Interviewer: The target is a SUKH-4 family immunity protein from Streptomycetaceae: MGGIGRAVEVLDVHLAVGAAEGFGLVGAVAPIGGAGREREGARWVGDDYGTNLWVEDGSGAVVSAMPGVVERRFVNSGFDRFTACLDLFGRWVAVMEAGGEPEPPDEDEVDALARGLASVDGAALEGPDHWWSLVIEQIRDGLI

The starting design is a 77-residue minibinder: MRSKSEIADEFYEIYKETLKELRKKHGIPRDGFLAPSKSELEEMLEEALEGGDDSDVEEYAKNFAKAKVEEYRRRRR

Structure prediction before any mutation:
Amino acid sequence: MGGIGRAVEVLDVHLAVGAAEGFGLVGAVAPIGGAGREREGARWVGDDYGTNLWVEDGSGAVVSAMPGVVERRFVNSGFDRFTACLDLFGRWVAVMEAGGEPEPPDEDEVDALARGLASVDGAALEGPDHWWSLVIEQIRDGLI
Amino acid sequence: MRSKSEIADEFYEIYKETLKELRKKHGIPRDGFLAPSKSELEEMLEEALEGGDDSDVEEYAKNFAKAKVEEYRRRRR
Repeated sequence: MGGIGRAVEVLDVHLAVGAAEGFGLVGAVAPIGGAGREREGARWVGDDYGTNLWVEDGSGAVVSAMPGVVERRFVNSGFDRFTACLDLFGRWVAVMEAGGEPEPPDEDEVDALARGLASVDGAALEGPDHWWSLVIEQIRDGLI
Repeated sequence: MRSKSEIADEFYEIYKETLKELRKKHGIPRDGFLAPSKSELEEMLEEALEGGDDSDVEEYAKNFAKAKVEEYRRRRR
């Protein structure tokens, strides 16, 4: 049993993604590619409007994966870390919007987000191909 | 003939501009619609433009952005 245990419920997923879902980073309606799609040894917990998000039973890690797009991209070392990062992201975006931050945001504001994410989960930004690293990169590039 | 990298860059520019227009039109705040990485996009574009005609990248990018906004709005109803 991974770090999230077997009792994680769909309701818990909806609560966790709610803030970030308002900004379109993640959603939790149904797996992309049709209902009932499965990933062996993993449980679906949402999607990023392009790939599915899974909690792996063995490692407990949250990963992004979609056949034909990406085989496995690390997101977070555990589901609780994933929900904490989503909450941090949602609050960061709300502050940026309230302050009228330009697009792209000032580099110091993006650095603060990255430091916060790494503080929640030291593995989140360790690789350039990690999911949160793509989020940070795309914010810096003005894509999101 | 443009490289896959140059076509991907054009996709991102059109995608970004289209998303800004659609978000403004529908009152969607700053969003986090994560795009594919550039290498993933290059693979996707290679498949989508198979046959060698890259003149459709604008339509492809606009439809990609529209699909994301439509799905977001559908889920938020």

How does it sit?

Designer: Every structure and outcome here is computed, with nothing measured. The binder's loop lays L34 against target W131, L134, V135 and Q138. Its first helix touches target L143, its second pairs E40 with target R73, and its third gathers around target Y49.

Interviewer: What do the binder swaps D31Y and R76H do?

Designer: Loop residue D31 only grazes target F23 and I144, as helix 3's R76 does target E21 and G22. Predicted binding is improved, and this mutant becomes the running best. In a shifted pose, Y31 meets target W92, V93, M96 and I139, while H76 hydrogen-bonds to target D12. An aromatic ring probably suits that hydrophobic patch better than a carboxylate, though either swap may contribute.

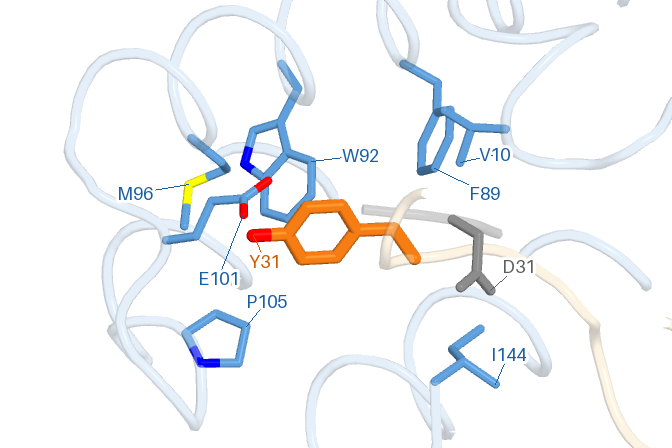
D31Y near target W92 and M96, with the old side chain gray, the new one orange and target residues blue. Dashes in these pictures mark polar contacts in a single prediction; the discussion ignores those that don't recur across predictions.

Interviewer: On that background, what about R23K, E71Q and H76I?

Designer: R23 rests on target I144, E71 on target Y49, and H76 on target E9 and D12. Computed binding goes down sharply. All three positions lose most or all of their contact, and isoleucine cannot make histidine's hydrogen bond, so the cost may be shared.

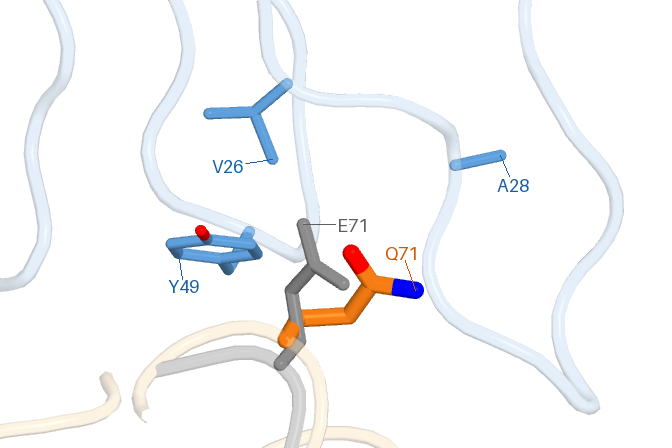
E71Q beside target V26, A28 and Y49.

Interviewer: And R23K with K68M?

Designer: R23 touches target I144, and K68 in helix 3 touches target Y49. The pair is predicted to be very damaging. Yet K23 bonds to the target's L143 backbone and M68 stays against target Y49, so the contacts don't explain it.

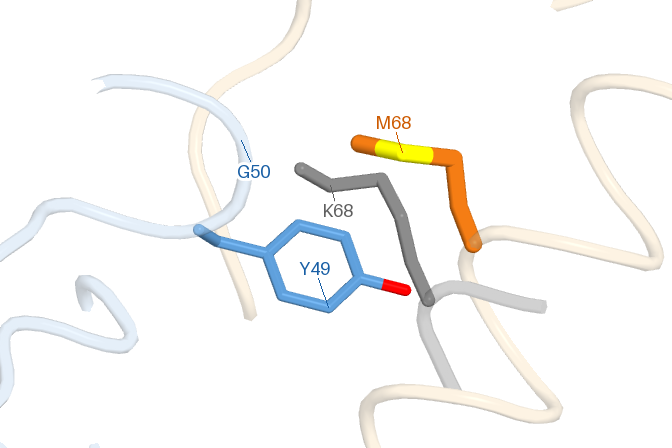
K68M beside target Y49 and G50.

Interviewer: How do L34F and E43L fare?

Designer: L34 nestles among target W131, L134, V135 and Q138, while helix 2's E43 skims target V69. Predicted affinity is much lower. F34 loses target W131 and keeps the others, suggesting that a rigid ring fits less well, though E43L could also matter.

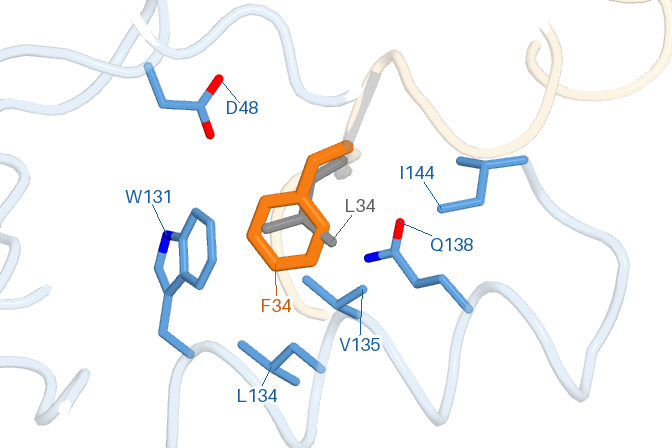
L34F among target W131, L134, V135 and Q138.

Interviewer: What about Y31F and Y72K?

Designer: Y31 occupies the patch around target W92, and Y72 in helix 3 leans on target D12. Predicted binding is reduced. F31 keeps the patch and adds target P105, while K72 bonds to the target's E9 backbone. The contacts offer no clear cause, and the lost hydroxyl and lost ring are both candidates.

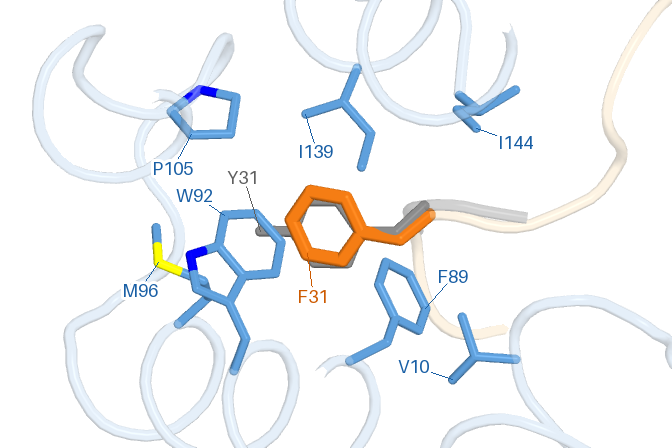
Y31F near target W92, M96 and P105.

Interviewer: Suppose the swaps are F33Y and M44K?

Designer: Loop residue F33 brushes target V10 and I144, and helix 2's M44 lies on target V69. This mutant is predicted to impair binding greatly. Y33 reaches target Y49, but K44 nearly leaves target V69, and binder Y15 loses target L143. Those losses may outweigh the gains.

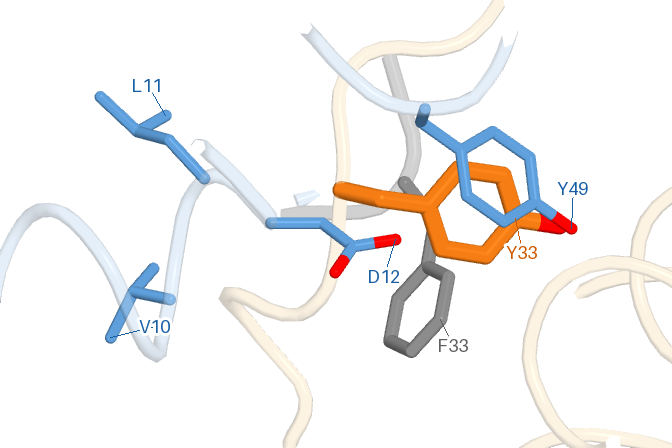
F33Y near target V10 and Y49.

Interviewer: What happens with K16R, R30K and F33W?

Designer: K16 contacts target G142 and L143, R30 bonds to the target backbone at E101 and P102, and F33 makes only light contact. Computed binding falls steeply, and no reliable pose emerges. The charges are preserved, so side-chain shape or bulk may be responsible.

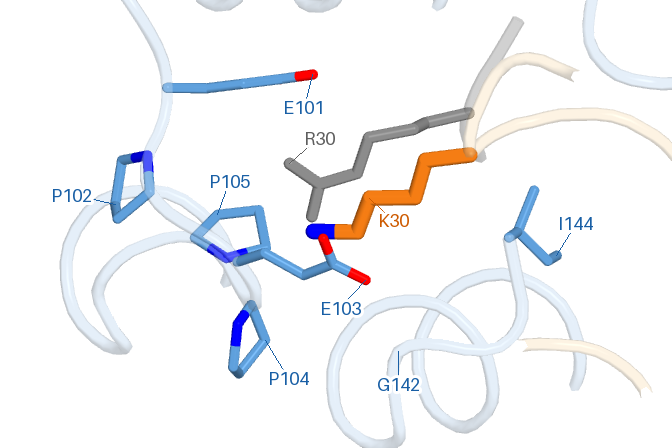
R30K near target E101, P102 and E103.

Interviewer: And A35H, S37T and E40L?

Designer: A35's backbone bonds to target Q138, S37 touches target L134, and E40 forms a salt bridge with target R73. Predicted affinity is far lower, with the binder's placement uncertain. Leucine cannot keep that salt bridge, which is one plausible cause.

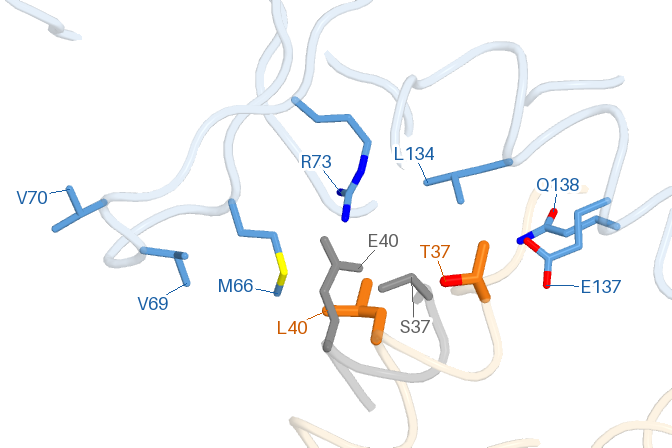
E40L and S37T near target V70, R73 and L134.

Interviewer: How about R23K, R30Q and R75K?

Designer: R23 meets target I144, R30 holds the target backbone around P102, and R75 pairs with target D47 while touching target H14 and Y49. Predicted binding is greatly reduced, leaving no trustworthy pose. Arginine's reach and multiple hydrogen-bond donors may matter at one or more of these sites.

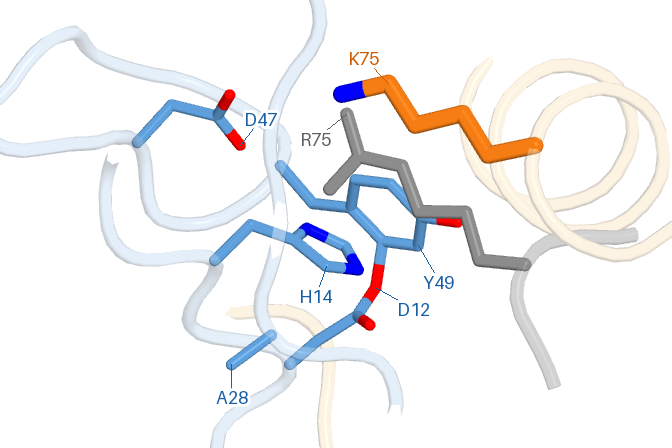
R75K near target H14, D47 and Y49.

Interviewer: What comes of S37L, E43Q and F64Y?

Designer: S37 in the loop touches target L134, E43 hardly reaches target V69, and helix 3's F64 has no lasting contact. The combination is predicted to be advantageous, and all three swaps join the running best. L37 lies against target D129 and L134, Y31 adds target F89 and P105, and G32 regains a backbone bond to target F23. Since Q43 and Y64 make no steady contact, leucine's larger nonpolar surface is a plausible reason, though it isn't isolated.

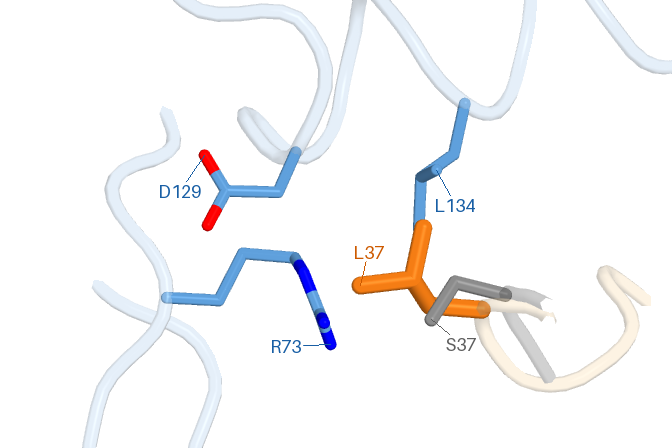
S37L beside target R73, D129 and L134.

Interviewer: From there, what do Y31L and K68Q do?

Designer: Y31 fills the target's W92 patch, and K68 both touches target Y49 and bonds to its backbone. Computed binding goes down markedly. The pose shifts, L31 leaves the patch, and Q68 only skims target Y49. Leucine may lack the ring's reach, although both sites lose contact together.

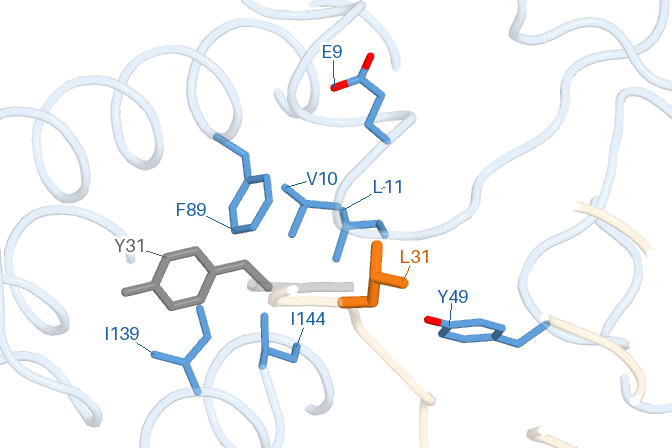
Y31L near target V10, F89 and I144.

Interviewer: And Y12F with A35M?

Designer: Y12 in helix 1 rests on target L143, and A35 bonds through its backbone to target Q138. These swaps are predicted to be highly damaging. M35 keeps that bond, but the pose moves, F12 nearly loses target L143, and binder K20 loses its salt bridge to target E103. A loosened first helix may be the cost.

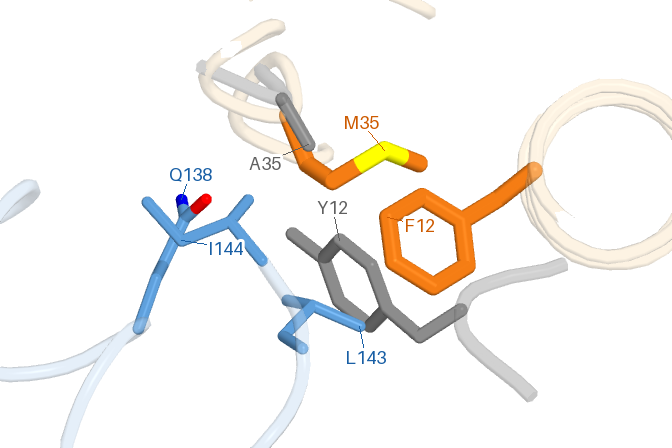
A35M and Y12F near target Q138, L143 and I144.

Interviewer: What about L19F, E40H and H76R?

Designer: L19 in helix 1 grazes target L143, E40 pairs with target R73, and H76 now touches target E21. Predicted affinity is much lower, and the binder sits differently. F19 contacts target L143, H40 bonds to target D48 and Y49, and R76 has no stable partner. Losing the acid at 40 may help displace the binder.

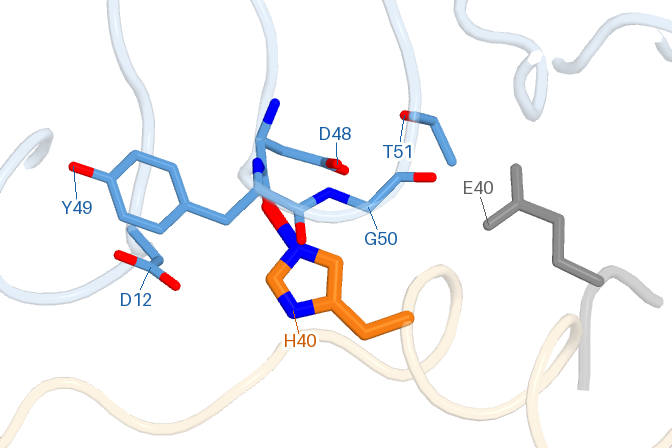
E40H near target D48, Y49 and G50, with the old binder laid onto the new pose.

Interviewer: How does the mutant with Y15F, M44F and R75E fare?

Designer: Y15 lies on target L143, M44 now lacks a steady contact, and R75 pairs with target D47. It is predicted to impair binding severely, and its pose is unresolved. E75 would face a like charge at target D47, so repulsion may contribute.

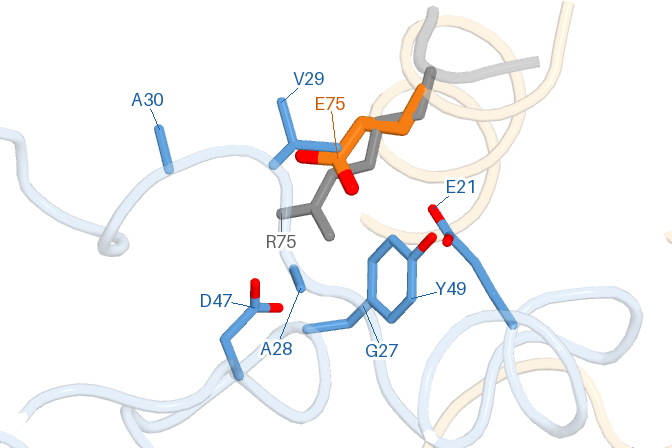
R75E near target V29, D47 and Y49, with the mutant laid onto the earlier design's pose.

Interviewer: What if L34F comes with R75K?

Designer: L34 sits by target W131, and R75 touches target V29, D47 and Y49. Predicted binding is strongly reduced. In a shifted pose, F34 loses target W131 and L134, K75 disengages, and the loop's backbone bonds to target F23 and G24 disappear. Both F34 mutants lose target W131, which suggests leucine fits better.

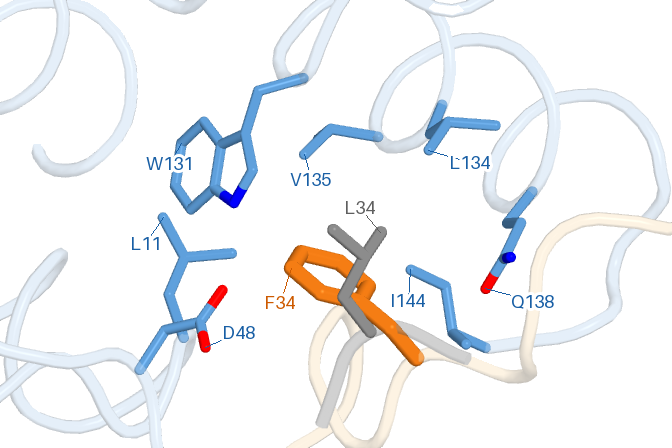
L34F near target W131, V135 and Q138.

Interviewer: And E40D with R75N?

Designer: E40 and R75 form salt bridges to target R73 and D47, respectively. Computed binding goes down, and the pose shifts. D40 keeps its bridge but approaches the target's negatively charged E71, while N75 trades its bridge for a hydrogen bond to target H14. Either electrostatic change could be responsible.

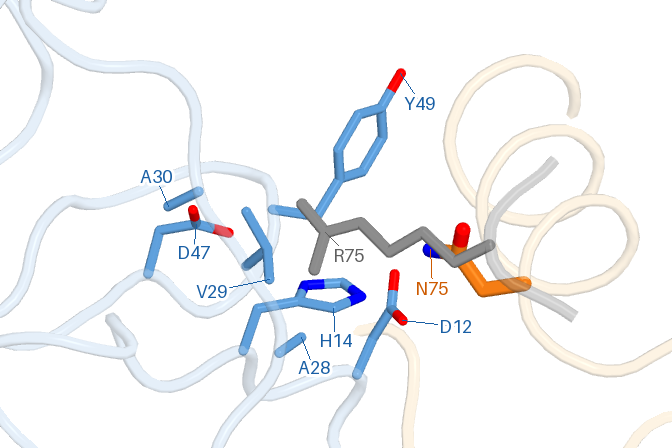
R75N near target H14, D47 and Y49.

Interviewer: What do Y31N, L37S and H76R give?

Designer: Y31 covers the target's W92 patch, L37 touches target D129 and L134, and H76 meets target E21. Predicted affinity is far lower. N31 and S37 retain only glancing contacts, though R76 gains a salt bridge to target D12. That apparently cannot replace the loop's hydrophobic packing.

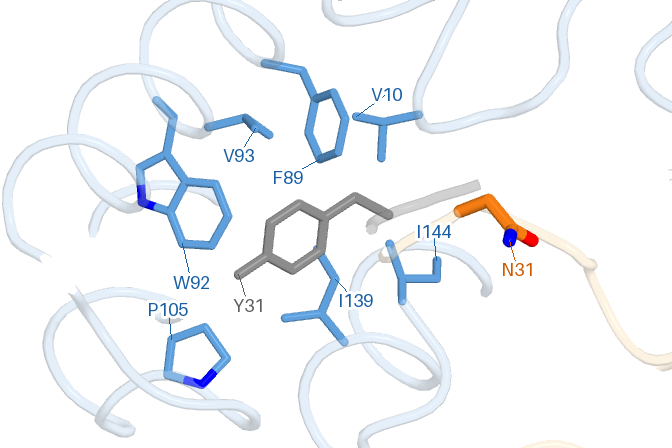
Y31N near target F89, W92 and V93.

Interviewer: How about Y12G and Y72L?

Designer: Y12 touches target L143, while Y72 now bonds to the target's G22 backbone and lies against target G24 and Y49. The pair is predicted to be severely damaging, with no dependable pose. Both rings are gone, and glycine may also destabilize helix 1.

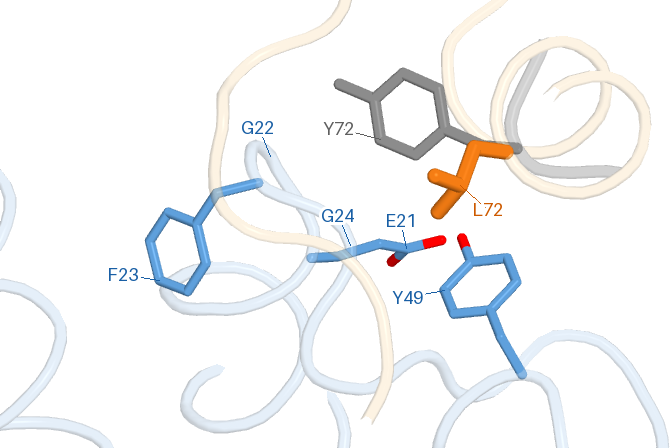
Y72L near target G22, G24 and Y49, with the mutant laid onto the earlier design's pose.

Interviewer: And Y15F, K16T and Y72I?

Designer: Y15 and K16 contact target L143, and Y72 spans target G22, G24 and Y49. Computed binding drops a long way. The pose shifts, T16 keeps target L143 while F15 loses it, and I72 retains only target Y49. Isoleucine cannot supply tyrosine's hydrogen bond, which may be part of the reason.

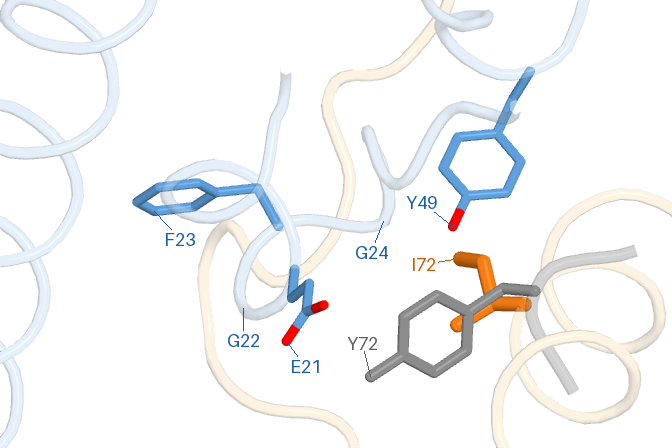
Y72I beside target G22, G24 and Y49.

Interviewer: Which design is best overall?

Designer: The one carrying D31Y, S37L, E43Q, F64Y and R76H, with a confidently modelled interface and much higher predicted affinity than the start: MRSKSEIADEFYEIYKETLKELRKKHGIPRYGFLAPLKSELEQMLEEALEGGDDSDVEEYAKNYAKAKVEEYRRRHR

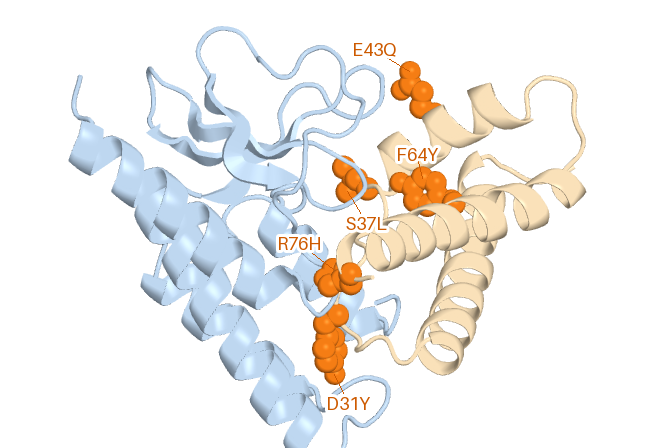
The whole final complex, with the target pale blue, the binder pale orange and side chains that differ from the start as orange spheres.

Interviewer: What does this target want from a binder?

Designer: The predictions favor a hydrophobic binder loop, with tyrosine at 31 for the target's W92 patch, leucine at 34 by target W131, and leucine at 37 against target L134. The backbone at binder positions 32, 33 and 35 bonds to target F23, G24 and Q138.

Around that loop, they favor binder K20, E40 and R75 opposite target E103, R73 and D47, respectively. Binder Y12, Y15 and K16 cover target L143, while binder K68 and Y72 combine packing on target Y49 with hydrogen bonds to the target backbone.

They disfavor smaller, nonaromatic residues at binder position 31, phenylalanine at 34, and replacing binder R23, E40, Y72 or R75, even with the same charge where that is tried. Because every mutant combines swaps, each single-position preference remains an inference.